# Designing a minibinder against a VapC family toxin

The target was a type II toxin-antitoxin system VapC family toxin from Planctomycetota.

Target sequence: MIMVVDMSVVLAWYFEEAQTSKALGVLKLIGKNGVLVPELWWCELENGILMGERRARKTPTDSAAFLKLVRALPIETDQTPRRQISDRILDLGRQHQLTAYDATYLELAIRETVPLATFDEALRRSARAMGVSVMPTAG

Starting binder sequence: SIKEEFKELLEYLEKVVKKFGKDSAGEFLLEAIENFKNADDSEEQMKASLKLLNHLVNAYVKFKKEEQ

Modelled complex:
């Protein structure tokens, strides 16, 4: 089954040793079905890489290795124009007190009727309230 | 050579992952290791790749032991 995966999960592979094991558990669930992401996901990946170089003692060669790993994933990017979903994103953000970034992930999971993988507790709570399956499940 | 040592270290990581049988996370790691092993990378890039893969394999081992 294809799954929406937010950037917190993917960055945990790279940065957060405490959560890396749980984040690899998400890979077990993804299998061959793939990862579905909104377009902003790529910008968030690039930002995570830059912050790693500025704050977390990563080098550009570390970043290149990580990008090579991420690009090997079966990733599909949502092609829906932003202006077609903007009202839904704003409604979800208002309803659940989410940033537009988090609401974008939630809107995509709802629209595509697929699970959402995230470590963000506000996003997890909001997804469950909307009937979206959330990964990883509690350990 | 440095390239031969890199391949040997990656083959060790492959053996570690294979100890836990087949699952999709392990299969992804094995594919990633194979891709990095076959890349024509600089020494600096090979070191970064090994660092990343070692980190992920150690985390995978932890995940599998906790699952058991």
């Amino acid at each position: 089954m294809i799954m929406v995966v937010d950037m917190s999960v993917v960055l945990a592979w790279y940065f957060e040793e405490a959560q890396t094991s749980k984040a690899l558990g998400v890979l077990k669930l993804i299998g061959k079905n793939g990862v579905l992401v909104p377009e902003l996901w790529w910008c968030e990946l690039e930002n995570g890489i830059l912050m790693g170089e500025r704050r977390a003692r990563k080098t550009p060669t570390d970043s290149a290795a990580f990008l090579k790993l991420v690009r090997a994933l079966p990733i599909e990017t949502d092609q829906t124009p932003r202006r077609q979903i903007s009202d839904r994103i704003l409604d979800l953000g208002r309803q659940h007190q989410l940033t537009a970034y988090d609401a974008t992930y939630l809107e995509l999971a709802i629209r595509e009727t697929v699970p959402l993988a995230t470590f963000d507790e506000a996003l997890r709570r909001s997804a469950r309230a909307m009937g979206v399956s959330v990964m990883p499940t509690a350990g | 050579s440095i390239k031969e040592e890199f391949k040997e270290l990656l083959e060790y990581l492959e053996k570690v992952v294979k100890k836990f049988g087949k699952d999709s996370a392990g299969e992804f790691l094995l594919e990633a290791i194979e891709n990095f092993k076959n890349a024509d990378d600089s020494e600096e890039q090979m070191k970064a790749s090994l660092k990343l893969l070692n980190h992920l394999v150690n985390a995978y081992v932890k995940f599998k032991k906790e699952e058991q």

All structures and changes in binding were predicted by computation, and none was confirmed by measurement.

## Step 1. Phe28His, Leu56His and Phe63Val

The binder swaps Phe28His, Leu56His and Phe63Val were predicted to strongly disfavor complex formation, so the starting design remained the baseline. Phe28 had rested against the target's Leu27, Leu69, Ala72 and Leu73, Leu56 against its Trp13, and Phe63 against its Ser21, Gly25 and Lys28. The variant could not be placed reliably. Polar histidines probably suited the hydrophobic sites poorly, and valine offered less reach, but the effects could not be separated.

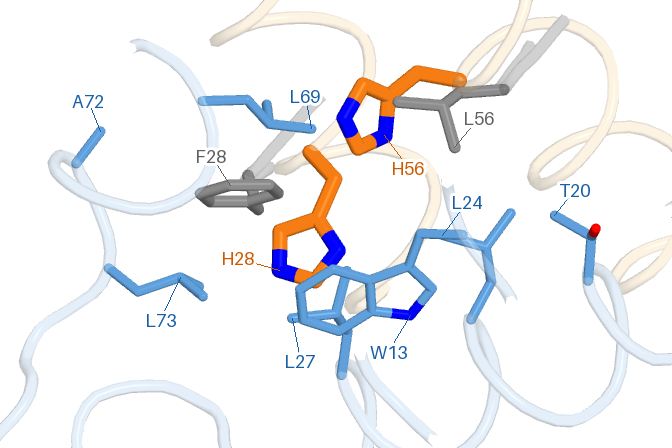
Phe28His and Leu56His laid onto the earlier pose, with old side chains gray, new ones orange and target residues, including Trp13, Leu27 and Leu69, blue. Dashes in these pictures mark polar contacts in a single prediction; the text counts only contacts that most of the models share.

## Step 2. Leu52His and Lys62Ser

With Leu52His and Lys62Ser, predicted binding deteriorated sharply, and both were dropped. Leu52 had lain against target Ala65, Phe66 and Leu69, whereas Lys62 only grazed target Ser21. No convincing complex emerged, plausibly because burying a polar ring in that nonpolar patch was costly.

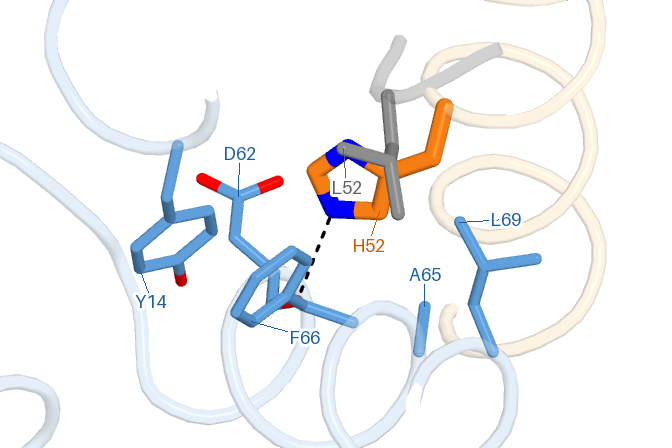
Leu52His beside target Ala65, Phe66 and Leu69.

## Step 3. Leu13Phe and His55Arg

Leu13Phe and His55Arg seemed to diminish modelled affinity and were not kept. Binder Leu13 had no lasting target contact, but His55 had hydrogen-bonded to the target's Trp13 backbone and touched its Thr20. The variant's placement was uncertain. Arginine may have been too long for that bond, or phenylalanine may have disturbed the binder's own packing.

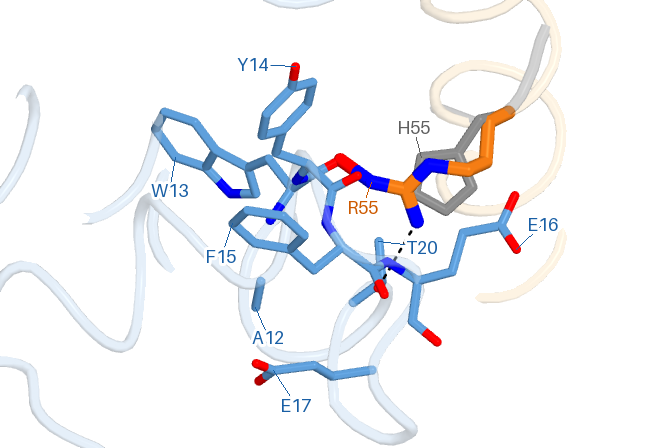
His55Arg near target Trp13, Glu16 and Thr20.

## Step 4. Met46Gln and Ala59His

Met46Gln and Ala59His likely favored complex formation in the model, and the pair entered the baseline. Ala59 had touched only target Thr20. His59 kept that contact, reached the target's Leu24 and hydrogen-bonded to its Glu16 and Ser21. A ring able both to pack and to form hydrogen bonds appeared to suit this partly polar surface, while position 46 made no steady contact before or after.

Elsewhere, binder Gln45 gained a hydrogen bond to the backbone of target Thr61, although binder Ser24 and Phe36 lost packing.

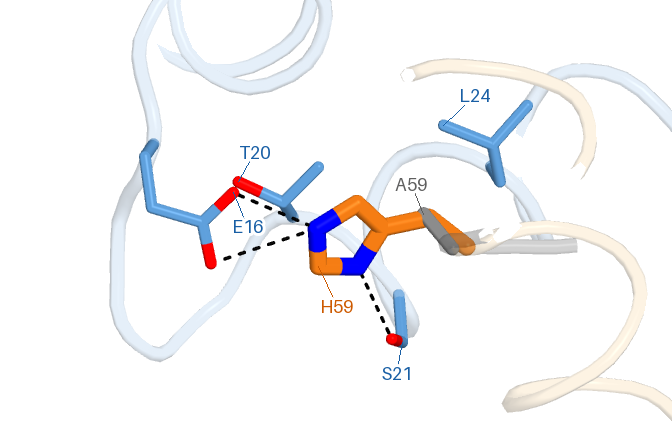
Ala59His among target Glu16, Thr20, Ser21 and Leu24.

## Step 5. Ala32Leu and Leu52Phe

With Ala32Leu and Leu52Phe, computed binding improved over the baseline, and both were carried forward. Leu32 settled against target Leu69, which alanine had only brushed. Phe52 retained the target's Ala65, Phe66 and Leu69 as partners and added its Tyr14, suggesting that the larger aromatic side chain filled this patch better. Binder Phe36 also regained target Ala65 and Lys68. Neither swap was tested alone.

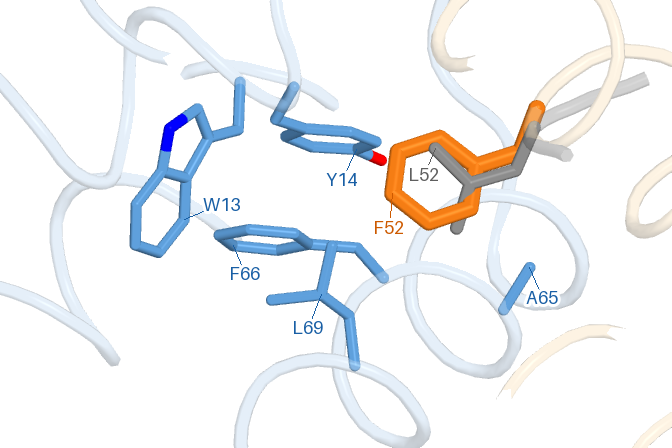
Leu52Phe with target Tyr14, Ala65, Phe66 and Leu69.

## Step 6. Ala39Gln, Asp41Glu and Glu67Asp

Ala39Gln, Asp41Glu and Glu67Asp appeared to lower predicted affinity and were discarded. Both acidic positions kept their salt bridges, 41 with target Lys68 and 67 with target Lys28, and Gln39 added packing against Lys68. The contacts did not explain the decline.

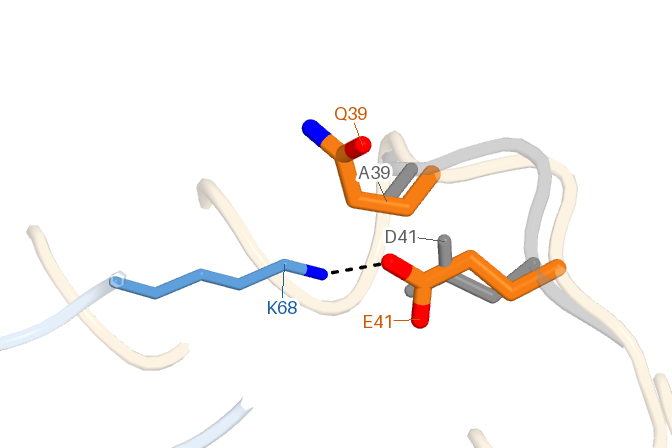
Asp41Glu and Ala39Gln beside target Lys68.

## Step 7. Phe28Ala and Ala39Val

Phe28Ala and Ala39Val were computed to weigh heavily against complex formation, and the baseline stood. No dependable binding arrangement was found. Ala39 had scarcely reached target Lys68, so the likelier cause was removal of the Phe28 ring, which had covered the hydrophobic cluster of target Leu27, Leu69, Ala72 and Leu73.

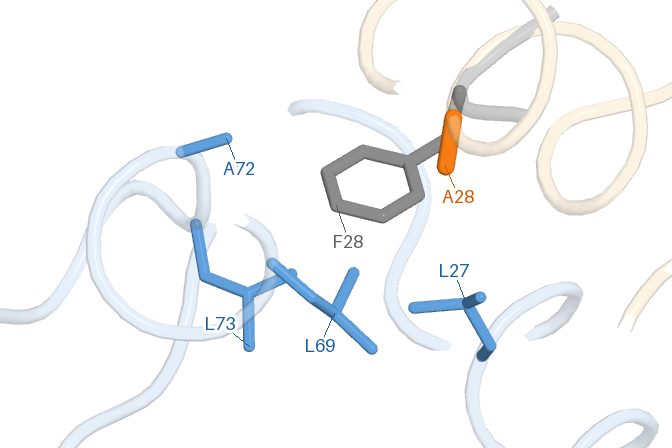
Phe28Ala facing target Leu27, Leu69, Ala72 and Leu73.

## Step 8. Leu32Ala and Ser49Ala

After Leu32Ala and Ser49Ala, predicted binding fell below the baseline, and neither was retained. Position 32 went from packing against target Leu69 to skimming it, while position 49 stayed in marginal contact with target Ala65. Binder Gln45 lost its hydrogen bond to the target's Thr61 backbone. Either swap, or their combination, could have been responsible.

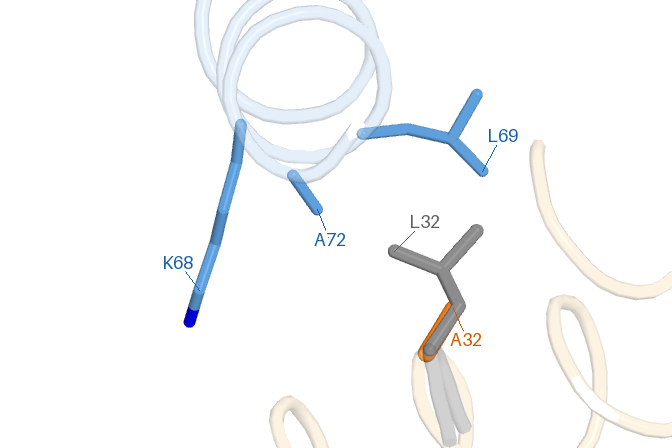
Leu32Ala near target Lys68, Leu69 and Ala72.

## Step 9. Lys22Leu and Phe52Leu

Lys22Leu and Phe52Leu likely disfavored complex formation, by a large predicted margin, and were rejected. Loop position 22 had no steady target contact in either form. Leu52 still met the target's Ala65 and Leu69 but missed its Tyr14 and Phe66, and binder His55 lost its hold on target Glu16. This supported a preference for phenylalanine at 52, although a cost from the hydrophobic loop swap could not be excluded.

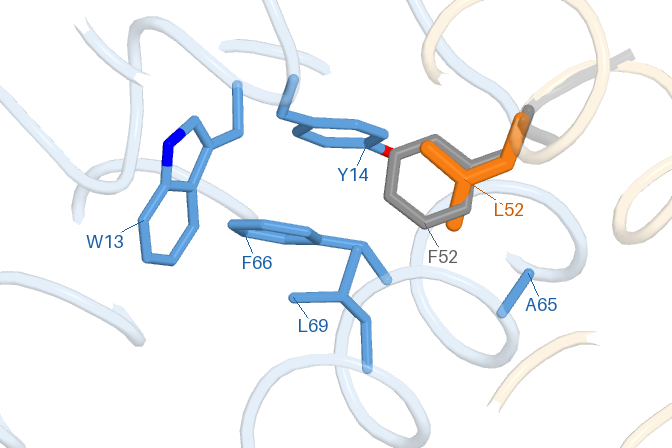
Phe52Leu with target Tyr14, Ala65, Phe66 and Leu69.

## Step 10. Ala25Gly and Glu27Asp

Ala25Gly and Glu27Asp seemed to enhance computed affinity and joined the baseline. Binder Gly25 gave up most of alanine's contact with target Leu27 and Lys28, and Asp27 lost glutamate's faint contact with target Lys32. Binder Leu56 moved from target Trp13 to Leu24, which binder His59 also engaged. Binder Ser24 met target Gly31, while binder Phe36 lost its packing. Since both swaps reduced direct contact, the gain may have come from a resettling of the interface.

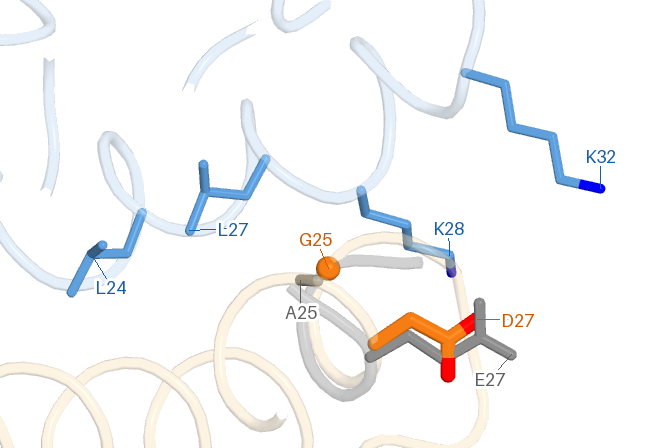
Ala25Gly and Glu27Asp near target Leu24, Leu27, Lys28 and Lys32.

## Step 11. His55Lys, His59Ala and Glu67Gln

With His55Lys, His59Ala and Glu67Gln, modelled binding deteriorated severely, and the set was abandoned. The histidines had supplied hydrogen bonds to the target's Trp13 backbone, Glu16 and Ser21, and Glu67 had paired with its Lys28. The variant had no trustworthy placement, perhaps because so many polar anchors were altered together.

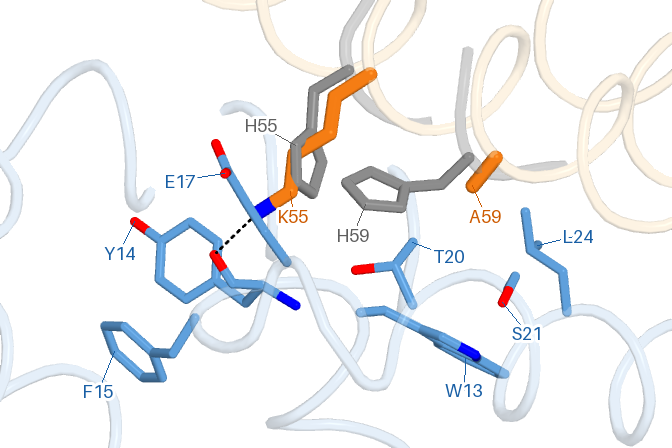
His59Ala and His55Lys near target Trp13, Thr20, Ser21 and Leu24.

## Step 12. Gly25Ala and Leu32Ala

Gly25Ala and Leu32Ala appeared to reduce predicted affinity, leaving the baseline unchanged. Ala25 restored packing against target Leu27 and Lys28, while Ala32 hardly reached target Leu69. Binder Leu56 returned from target Leu24 to Trp13, binder Tyr60 also left Leu24, and binder His59 lost a backbone hydrogen bond to target Ser21. In this combination, the losses may have outweighed the gains.

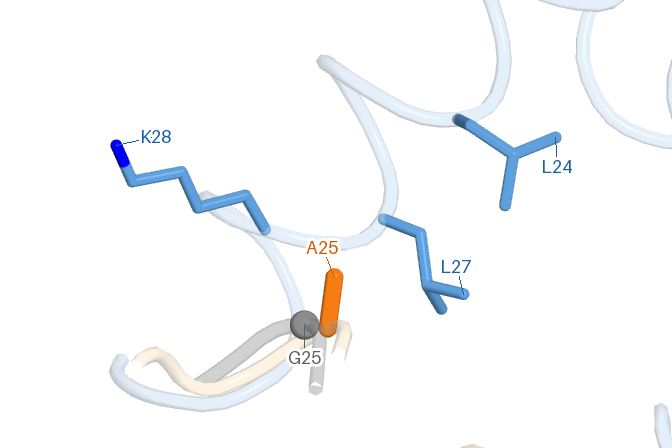
Gly25Ala beside target Leu24, Leu27 and Lys28.

## Step 13. Glu11Lys and Leu32Ala

Glu11Lys and Leu32Ala were predicted to leave complex formation about unaffected and were not adopted. Position 11, in the binder's first helix, made no steady target contact with either charge. Ala32 again gave up packing against target Leu69, so either that contact mattered little or Lys11 compensated indirectly.

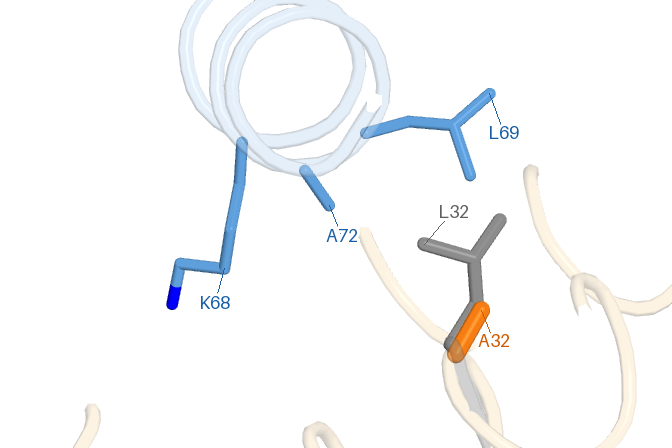
Leu32Ala opposite target Lys68, Leu69 and Ala72.

## Step 14. Gln45Glu and Tyr60Phe

With Gln45Glu and Tyr60Phe, computed binding dropped far below the baseline, and both were set aside. Gln45 had packed against target Thr61 and hydrogen-bonded to its backbone. Glu45 kept only a glancing contact, perhaps because a carboxylate cannot donate a hydrogen bond as an amide can. Phe60, lacking tyrosine's hydroxyl, largely withdrew from target Leu24. Both swaps nearly preserved shape, yet each loosened a contact.

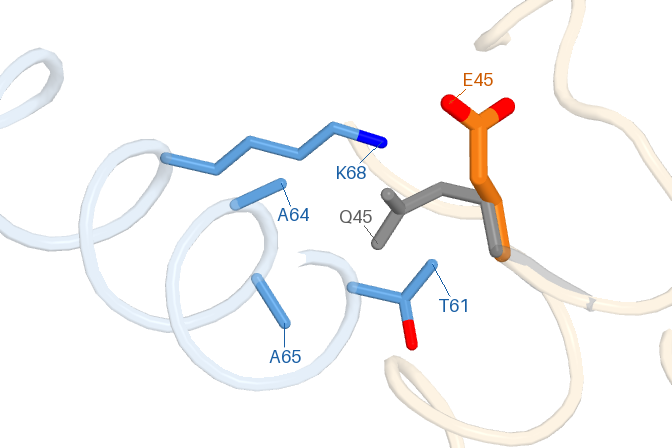
Gln45Glu near target Thr61, Ala64 and Ala65.

## Step 15. Glu11Lys, Gly25Ala and Leu32Ala

Glu11Lys, Gly25Ala and Leu32Ala together seemed to enhance predicted affinity and became part of the baseline. Ala25 lay against target Leu27 and Lys28, and Ala32 only brushed target Leu69. Binder Phe36 recovered target Ala65 and Lys68, and binder Leu56 traded target Leu24 for Trp13.

This variant differed from that of step 12 only by Lys11, and from that of step 13 only by Ala25, so each appeared useful alongside the other two swaps. Lys11 had no steady target contact to explain its part, which may have involved long-range electrostatics or the binder's own structure.

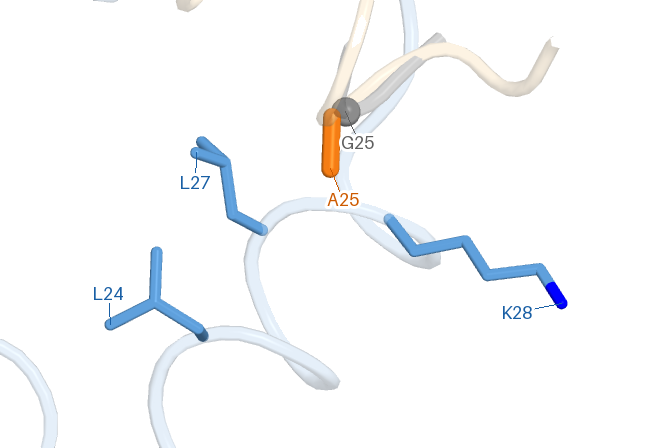
Gly25Ala facing target Leu24, Leu27 and Lys28.

## Step 16. His55Leu and Leu56Ile

His55Leu and Leu56Ile were expected to greatly disfavor complex formation and were dropped. The model found no reliable fit. A leucine side chain could not reproduce the hydrogen bonds from His55 to the target's Trp13 backbone and Glu16. Isoleucine, which branches nearer the backbone, may also have fitted target Trp13 and Leu69 less well than Leu56 had.

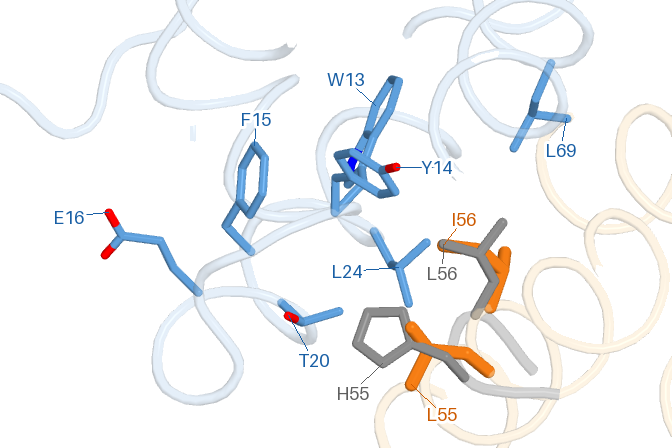
His55Leu and Leu56Ile near target Trp13, Glu16 and Leu69.

## Step 17. Asp41Glu, Phe63Asn and Glu66Asp

With Asp41Glu, Phe63Asn and Glu66Asp, predicted binding worsened greatly, and the baseline was kept. The bound arrangement was unresolved. Glu66 had made no lasting target contact, and Glu41 had preserved the salt bridge to target Lys68 in step 6. Suspicion therefore fell mainly on small, polar Asn63, which replaced a ring lying across target Ser21, Gly25 and Lys28.

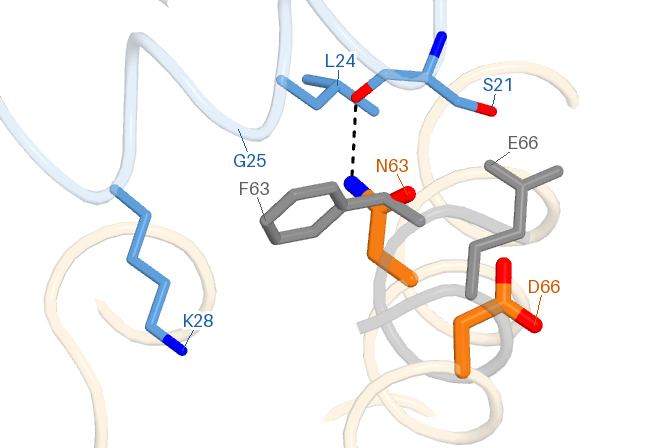
Phe63Asn and Glu66Asp with target Ser21, Gly25 and Lys28.

## Step 18. Leu29Tyr and Phe36Gln

Leu29Tyr and Phe36Gln seemed to cut modelled affinity sharply and were discarded. Tyr29 gained packing against target Leu24, and Gln36 still touched target Lys68, but both Gln36 and binder Phe52 lost target Ala65. Because Phe36 had shed its contacts in step 10 while the design improved, crowding by tyrosine or disturbed packing within the binder may also have contributed.

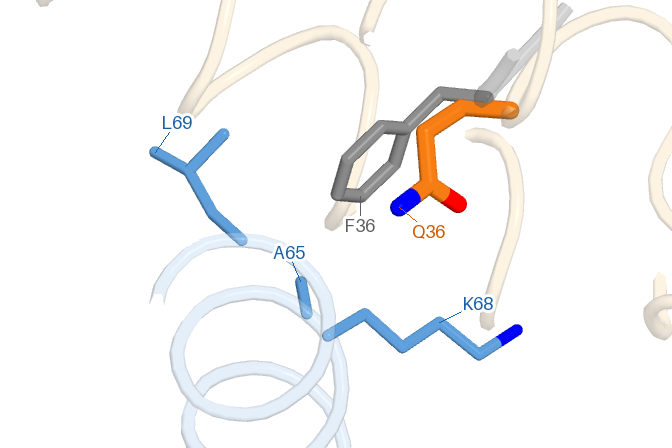
Phe36Gln beside target Ala65, Lys68 and Leu69.

## Step 19. Gln45Glu and His55Lys

Gln45Glu and His55Lys were predicted to make complex formation much less favorable and were rejected. No credible complex was obtained. Gln45 and His55 had hydrogen-bonded to the target backbone at Thr61 and Trp13, respectively. Glutamate lacked a donor, and flexible lysine probably could not match histidine's geometry.

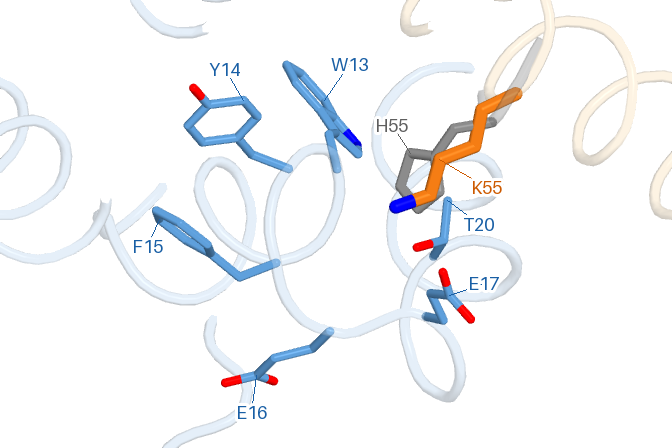
His55Lys near target Trp13, Glu16 and Thr20.

## The resulting design and the target's preferences

The best design came from step 15 and was predicted to bind far better than the start. It carried Glu11Lys, Glu27Asp, Met46Gln, Leu52Phe and Ala59His.

Final binder sequence: SIKEEFKELLKYLEKVVKKFGKDSAGDFLLEAIENFKNADDSEEQQKASLKFLNHLVNHYVKFKKEEQ

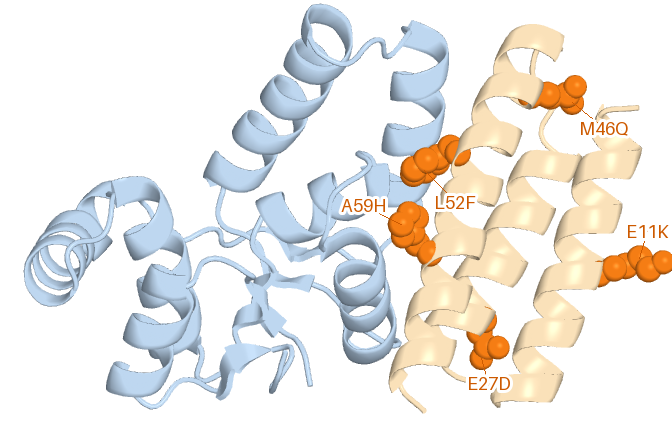
The whole final complex, with the target pale blue, the binder pale orange and side chains that differ from the start as orange spheres.

The predictions favored a hydrophobic center, with binder Phe28, Phe52 and Leu56 covering the target surface around Trp13, Tyr14, Leu27, Phe66 and Leu69, flanked by binder Phe36 and Phe63. Around it they favored specific hydrogen bonds: His55 to the target's Trp13 backbone and Glu16, His59 to its Glu16 and Ser21, and Gln45 to its Thr61 backbone. Binder Asp41, Lys51 and Glu67 supplied charges opposite to target Lys68, Asp62 and Lys28. The preferred size at binder positions 25 and 32 depended on the accompanying swaps.

The predictions argued against shrinking the interface phenylalanines, making the central positions polar, replacing either histidine or turning Gln45 into an acid. Because swaps came in groups, these preferences remained inferences, firmest where several steps agreed.